Student: The target is a DUF2624 domain-containing protein from Caldibacillus debilis: MGFLENLIQMKLKTATGKDVMKISRAFELGINEAAAEKIAAYLRKNPVNILNHSDRLKLVKEISRIAGEQPAKKIYRILSELTR

The starting design is a 93-residue minibinder: MEEEKEALREKIEEFLRFLDEIEEMMRRNGIEDEELERELRRIRRILEYFLRELGKRLSGESAFRIKVIAFALDLVMDAIEKLIKKFEKIKKN

Computed backbone of the complex, before any changes:
């Protein structure tokens, strides 16, 4: 696991609603502040190994439940590019 | 598209400057970590490649990947800055 990937993993453990909103604005996800905080809380409570495909799917499922299918699909694509 | 590419170029260049700061701090403090040095060189090569590709006509997939990596770097930039400060504090003690 590379240095960048390690730093991203550490950041996920301390994710904030602001972090999720920053992603949402940058990639035009349309996630509102309430949904962003719920996603951030999920990330803090549920350790996610983004290099693990099963973990990525679990995260995407939760994002779909909180914010809808379209933002979840975009997040899945972003995670896929990070792990390529 | 041109505005997006210029903003991305600026962010990548900013991170390259931060890598320079990290490498200088490691040299000044005698920090020798082969794995960290290897990863910093890998990241630098990727970013320099992206800068060259931004000057060309990009496929949508290539541009998207560059955007994702640049954004990931921005998200962890404060962690990198804190790491630099931690090394400086260790050296002072």

How does it sit?

Tutor: All structures and outcomes here are computed, inferred from a model's predictions without any measurement. The binder's second helix covers target Phe3 with Leu36, Glu39, Leu40 and Ile43. On its third helix, Phe64, Lys67, Val68 and Phe71 gather around target Phe27, while Ala72, Leu73, Val76 and Ile80 meet the patch of target Leu4, Leu7 and Ile8. Binder Arg65 and Asp74 form salt bridges with target Glu81 and Lys22, respectively. Each trial is compared with the working design, the best so far.

Student: What does Glu39Thr/Lys67Arg/Phe71Val do?

Tutor: It is predicted to weaken binding, so we keep the starting design. Glu39 and Lys67 hydrogen-bond to the backbone of target Phe3 and Ala26, respectively, and Phe71 spreads over target Lys22, Ile23, Ala26 and Phe27. The variant cannot be placed reliably. Valine probably covers less than the ring, but any of the swaps could be responsible.

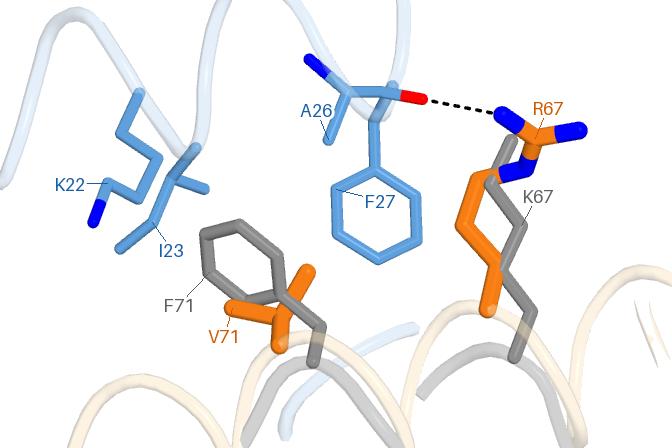
Phe71Val and Lys67Arg beside target Lys22, Ile23, Ala26 and Phe27, with old side chains gray, new ones orange and target residues blue. Dashes in these pictures mark polar contacts in a single prediction; the description keeps to bonds found in a majority of the models.

Student: And Glu61Asp/Ala72Lys?

Tutor: This pair is expected to enhance affinity and becomes the working design. Glu61, in a binder loop, has no steady partner, whereas Asp61 forms a salt bridge with target Arg77. Ala72 touches target Ile8; Lys72 instead lies against target Leu4 and Leu82, plausibly using its long hydrocarbon stem.

The binder also shifts. Its Ile46, Phe71 and Leu75 gain contacts with target Phe3, Leu82 and Leu7, respectively, while its Leu36 and Glu39 let go of the target. Neither swap can take sole credit.

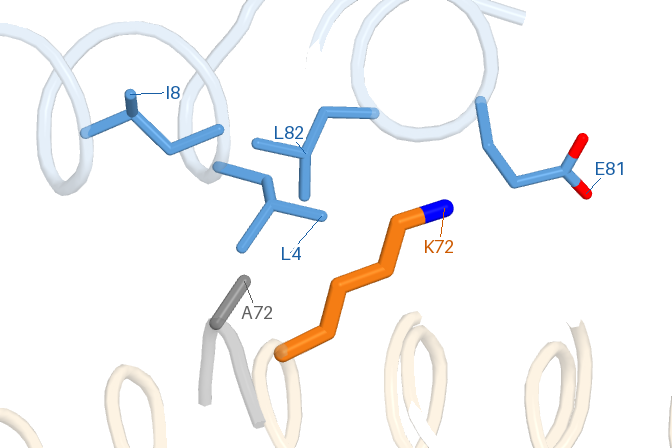
Ala72Lys with target Leu4, Ile8, Glu81 and Leu82.

Student: How does Tyr49Arg/Phe64Glu fare?

Tutor: The prediction is weaker binding, and both swaps are dropped. Phe64 rests against target Phe27, Arg77, Ile78 and Glu81. Glu64 keeps Phe27 and makes a salt bridge with Arg77, but loses the other two, which suggests that a charge pair is a poor substitute for the ring. On the second helix, Arg49 just grazes target Leu4, where Tyr49 has no lasting contact.

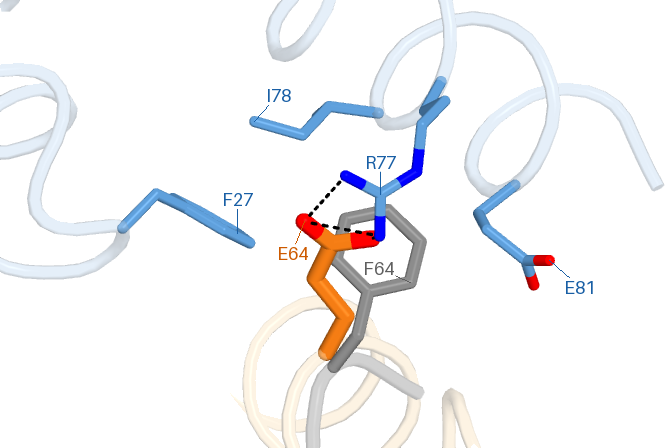
Phe64Glu with target Phe27, Arg77, Ile78 and Glu81.

Student: What about Ile43Met/Phe64Gln/Val68Asn?

Tutor: That is expected to reduce affinity sharply, so the working design stands. Ile43 sits on target Phe3, and Phe64 and Val68 both lean on target Phe27 and Glu81. No dependable pose emerges for the variant. Two polar amides probably suit the Phe27 ring poorly, though methionine may contribute too.

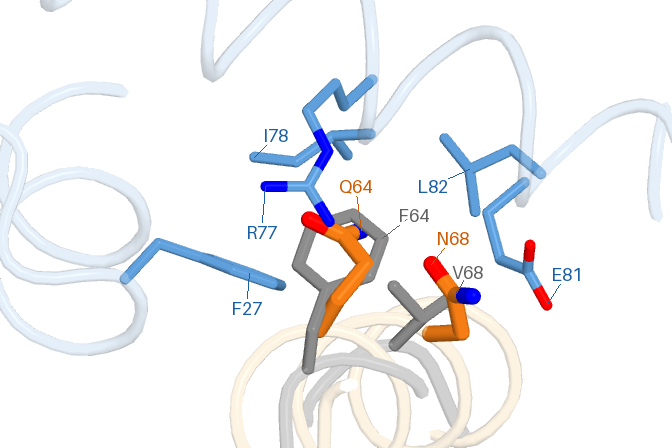
Phe64Gln and Val68Asn, laid onto the working design's pose, with target Phe27, Arg77, Ile78, Glu81 and Leu82.

Student: Suppose we take Lys67Phe/Asp74Trp/Leu75Met.

Tutor: Predicted binding is much weaker, and we keep none of them. In the working design, Lys67 touches target Phe27, Asp74 pairs with target Lys22, and Leu75 nestles among target Leu4, Leu7, Ile8 and Lys11. The variant's placement is uncertain, but tryptophan cannot form that salt bridge, and the added bulk may crowd the third helix's binding face.

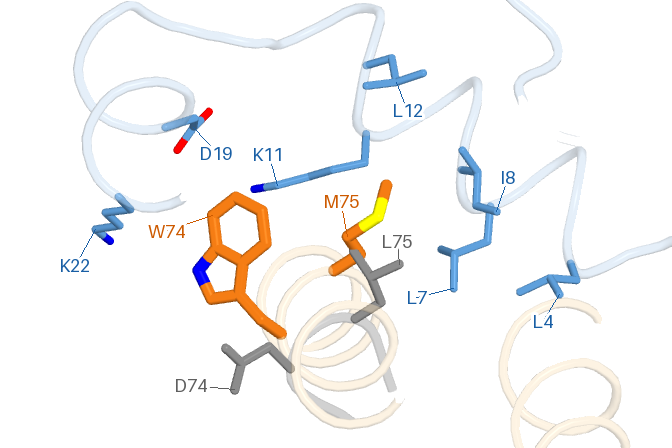
Leu75Met and Asp74Trp with target Leu4, Leu7, Ile8, Lys11, Leu12, Asp19 and Lys22.

Student: What happens with Met25Ala/Glu39Ser?

Tutor: These are predicted to strengthen binding, and both join the working design. Neither position 25, on the binder's first helix, nor position 39, on its second, steadily touches the target before or after. The contacts do not explain this gain.

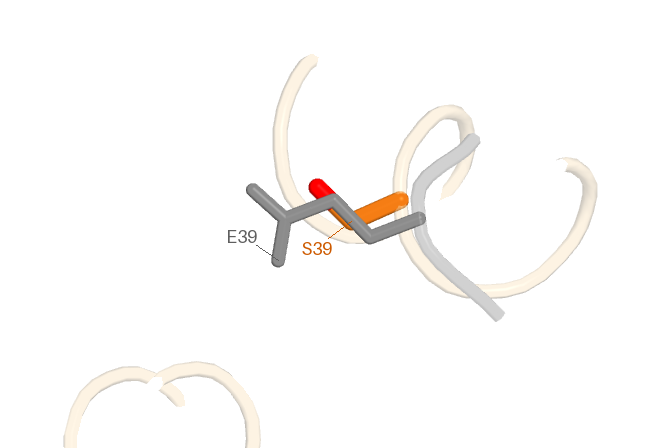
Glu39Ser, with no target residue close enough to be drawn.

Student: And Arg42Glu/Ile43Ala/Arg57Asp?

Tutor: Affinity is expected to rise, so all three are carried forward. Glu42 lies against target Phe3 just as Arg42 does, Ala43 only brushes that ring where Ile43 presses on it, and binder Phe50 loses its packing with target Leu4. Loop position 57 has no steady contact either way.

Packing therefore offers little explanation. Replacing two arginines with acids does make the binder more negative, which may suit a target rich in lysine and arginine.

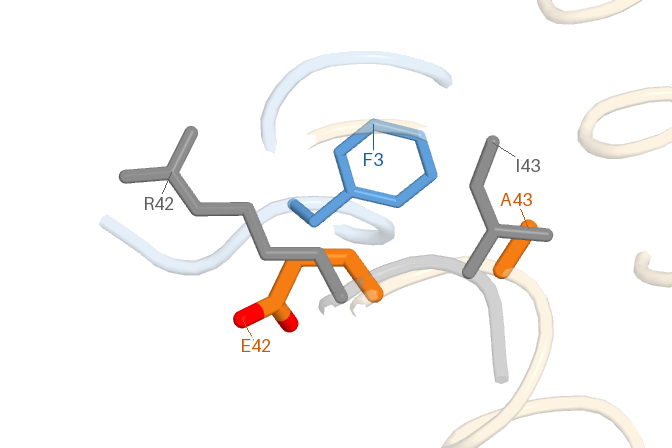
Arg42Glu and Ile43Ala with target Phe3.

Student: What comes of Leu36Ile/Arg65His/Ala79Gly?

Tutor: They are expected to reduce affinity and are set aside. Arg65 now sits near the like charge of target Arg84; His65 avoids that pairing but hardly reaches target Glu81. Ala79 rests on target Leu7, which Gly79 only skims. Position 36 stays out of contact, and binder Leu75 gains target Leu4. Glycine may cost both packing and helix stability, although its effect is not isolated.

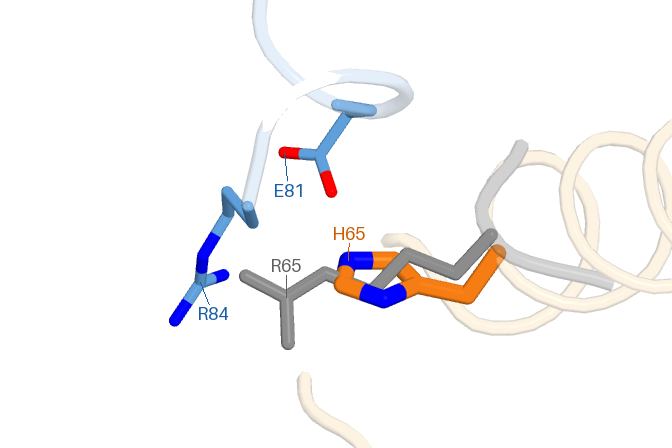
Arg65His with target Glu81 and Arg84.

Student: How about Arg65Gln/Val68His/Asp74Ala?

Tutor: This set is predicted to weaken binding greatly, leaving the working design as it is. The model finds no trustworthy pose. Glutamine removes a positive charge near target Arg84, but alanine gives up the salt bridge to target Lys22, and histidine may be too large or polar for valine's place against target Phe27 and Glu81.

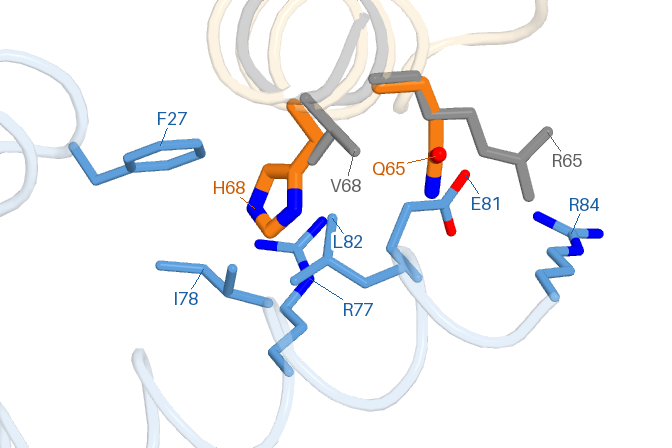
Val68His and Arg65Gln, laid onto the working design's pose, with target Phe27, Arg77, Ile78, Glu81, Leu82 and Arg84.

Student: What is the result for Glu42Lys/Ile46Lys/Lys67Gln?

Tutor: A large drop in affinity is expected, so they are discarded. Lys42 still touches target Phe3, but Lys46 leaves the ring that Ile46 covers and only grazes target Leu4. Gln67 keeps target Phe27 while losing lysine's hydrogen bond to the backbone of target Ala26. Binder Leu75 trades target Ile8 for Leu4, and binder Val76 gains target Phe3. The lost contacts and the extra positive charge could all matter.

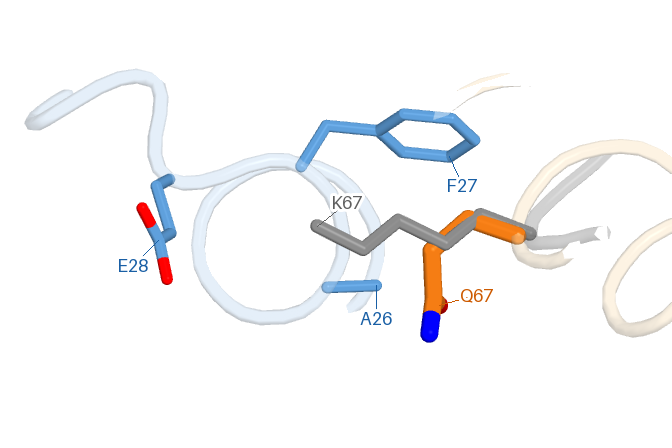
Lys67Gln with target Ala26, Phe27 and Glu28.

Student: And Ile46Asp/Leu75Ile?

Tutor: Binding is predicted to weaken a great deal, and the working design stays. Asp46 makes only glancing contact with target Phe3 and Leu4. Ile75 keeps leucine's contact with target Lys11 but exchanges Ile8 for Leu4 and Leu7, while binder Phe50 regains target Leu4. Both charges have now appeared at position 46 with poorer predictions, so losing its nonpolar cover for Phe3 is a plausible cause.

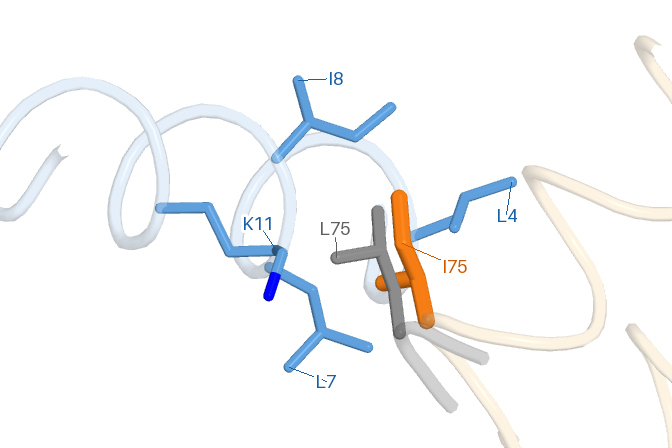
Leu75Ile with target Leu4, Leu7, Ile8 and Lys11.

Student: What does Glu42Thr/Val76Leu give?

Tutor: Lower expected affinity, so neither is kept. Thr42 maintains the contact with target Phe3. Val76 lightly touches target Leu4 and Leu7, whereas the longer Leu76 reaches Phe3. Meanwhile, the salt bridge between binder Asp74 and target Lys22 disappears, perhaps outweighing the new contact.

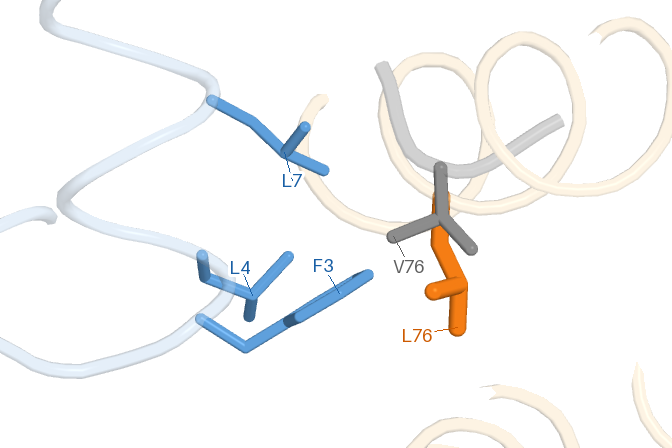
Val76Leu with target Phe3, Leu4 and Leu7.

Student: How does Phe64Leu/Lys72Phe turn out?

Tutor: It is predicted to weaken binding severely and is not adopted. With no reliable pose, we can only reason from the old contacts. Leucine may not span target Phe27, Arg77, Ile78 and Glu81 as Phe64 does, and a rigid ring may not fit where flexible Lys72 meets target Leu4 and Leu82.

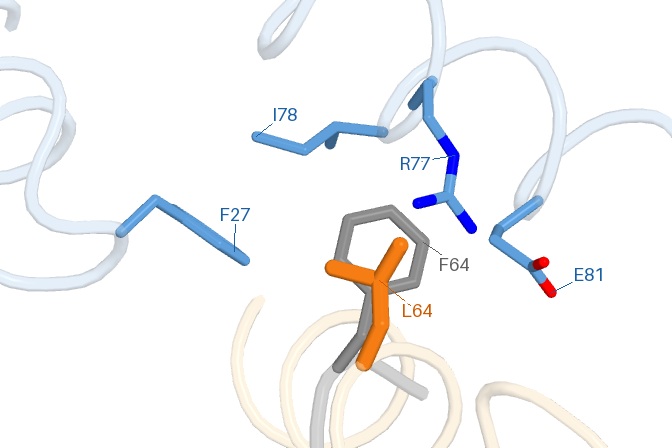
Phe64Leu with target Phe27, Arg77, Ile78 and Glu81.

Student: What about Ile46Arg/Asp61Met?

Tutor: The pair is expected to reduce affinity, so we keep the working design. Arg46 lies on target Leu4 instead of Phe3, and Met61 finds no steady partner in place of the salt bridge to target Arg77. Binder Lys72 gains a hydrogen bond to the backbone of target Glu81, apparently too little to compensate.

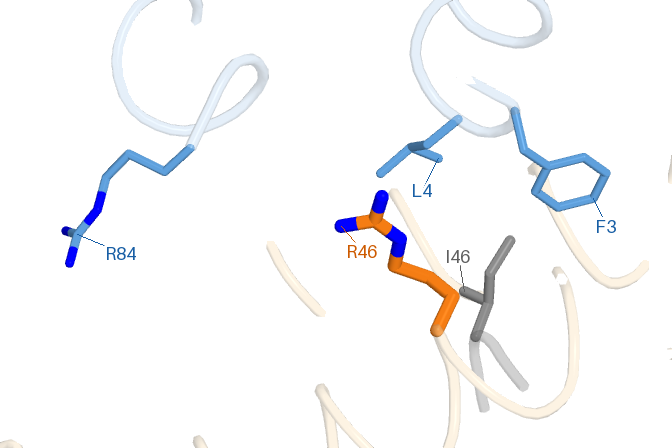
Ile46Arg with target Phe3, Leu4 and Arg84.

Student: And Lys72Ile/Asp74Gln?

Tutor: Far weaker binding is predicted, and these are left out. The variant has no convincing placement. Short, branched isoleucine may not reach target Leu4 and Leu82 as lysine does, and neutral glutamine cannot form a salt bridge with target Lys22.

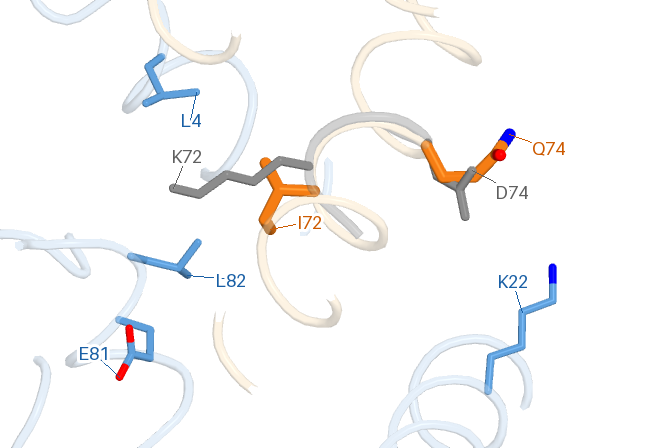
Lys72Ile and Asp74Gln with target Leu4, Lys22, Glu81 and Leu82.

Student: What happens with Phe50Leu/Arg65Ile/Lys67Ile?

Tutor: Expected affinity falls steeply, so the working design is unchanged. Again the pose is unresolved. Phe50 only brushes target Leu4, and Arg65 lies near target Arg84, but Lys67 both touches target Phe27 and hydrogen-bonds to the backbone of target Ala26. An isoleucine side chain cannot supply that bond, which may be part of the cost.

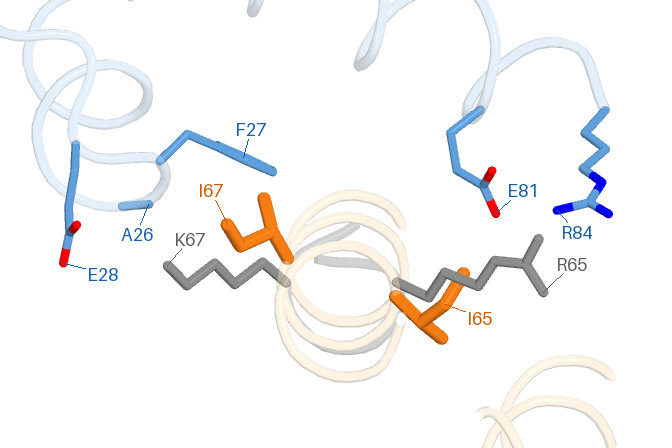
Lys67Ile and Arg65Ile, laid onto the working design's pose, with target Ala26, Phe27, Glu28, Glu81 and Arg84.

Student: Which design is best overall?

Tutor: The one carrying Met25Ala/Glu39Ser/Arg42Glu/Ile43Ala/Arg57Asp/Glu61Asp/Ala72Lys. It has a confidently modelled interface and is predicted to bind far more strongly than the start.

Its sequence is: MEEEKEALREKIEEFLRFLDEIEEAMRRNGIEDEELERSLREARRILEYFLRELGKDLSGDSAFRIKVIAFKLDLVMDAIEKLIKKFEKIKKN

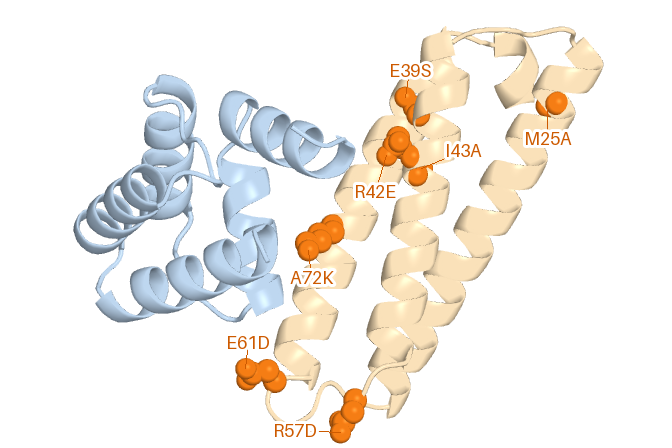
The whole final complex, with the target pale blue, the binder pale orange and side chains that differ from the start as orange spheres.

Student: So what does this target want from a binder?

Tutor: The predictions favor a nonpolar core on the binder's third helix: aromatic Phe64 and compact Val68 against target Phe27, aromatic Phe71 against target Ile23 and Leu82, Leu75 against target Ile8 and Lys11, and Ala79 against target Leu7. On the second helix, they favor nonpolar Ile46 over target Phe3, which binder Ser39 and Glu42 also touch in the final model.

Around that core, they favor acids at binder positions 61 and 74, facing target Arg77 and Lys22. Long, flexible lysines suit position 67, by target Ala26 and Phe27, and position 72, by target Leu4 and Leu82.

They argue against a charge at binder position 46, polar side chains at 64 or 68, smaller ones at 64, 71 or 79, and giving up either lysine or either salt bridge. Replacing binder Arg65 never comes with a predicted gain, despite nearby target Arg84. Since every trial combines swaps, each of these preferences remains an inference.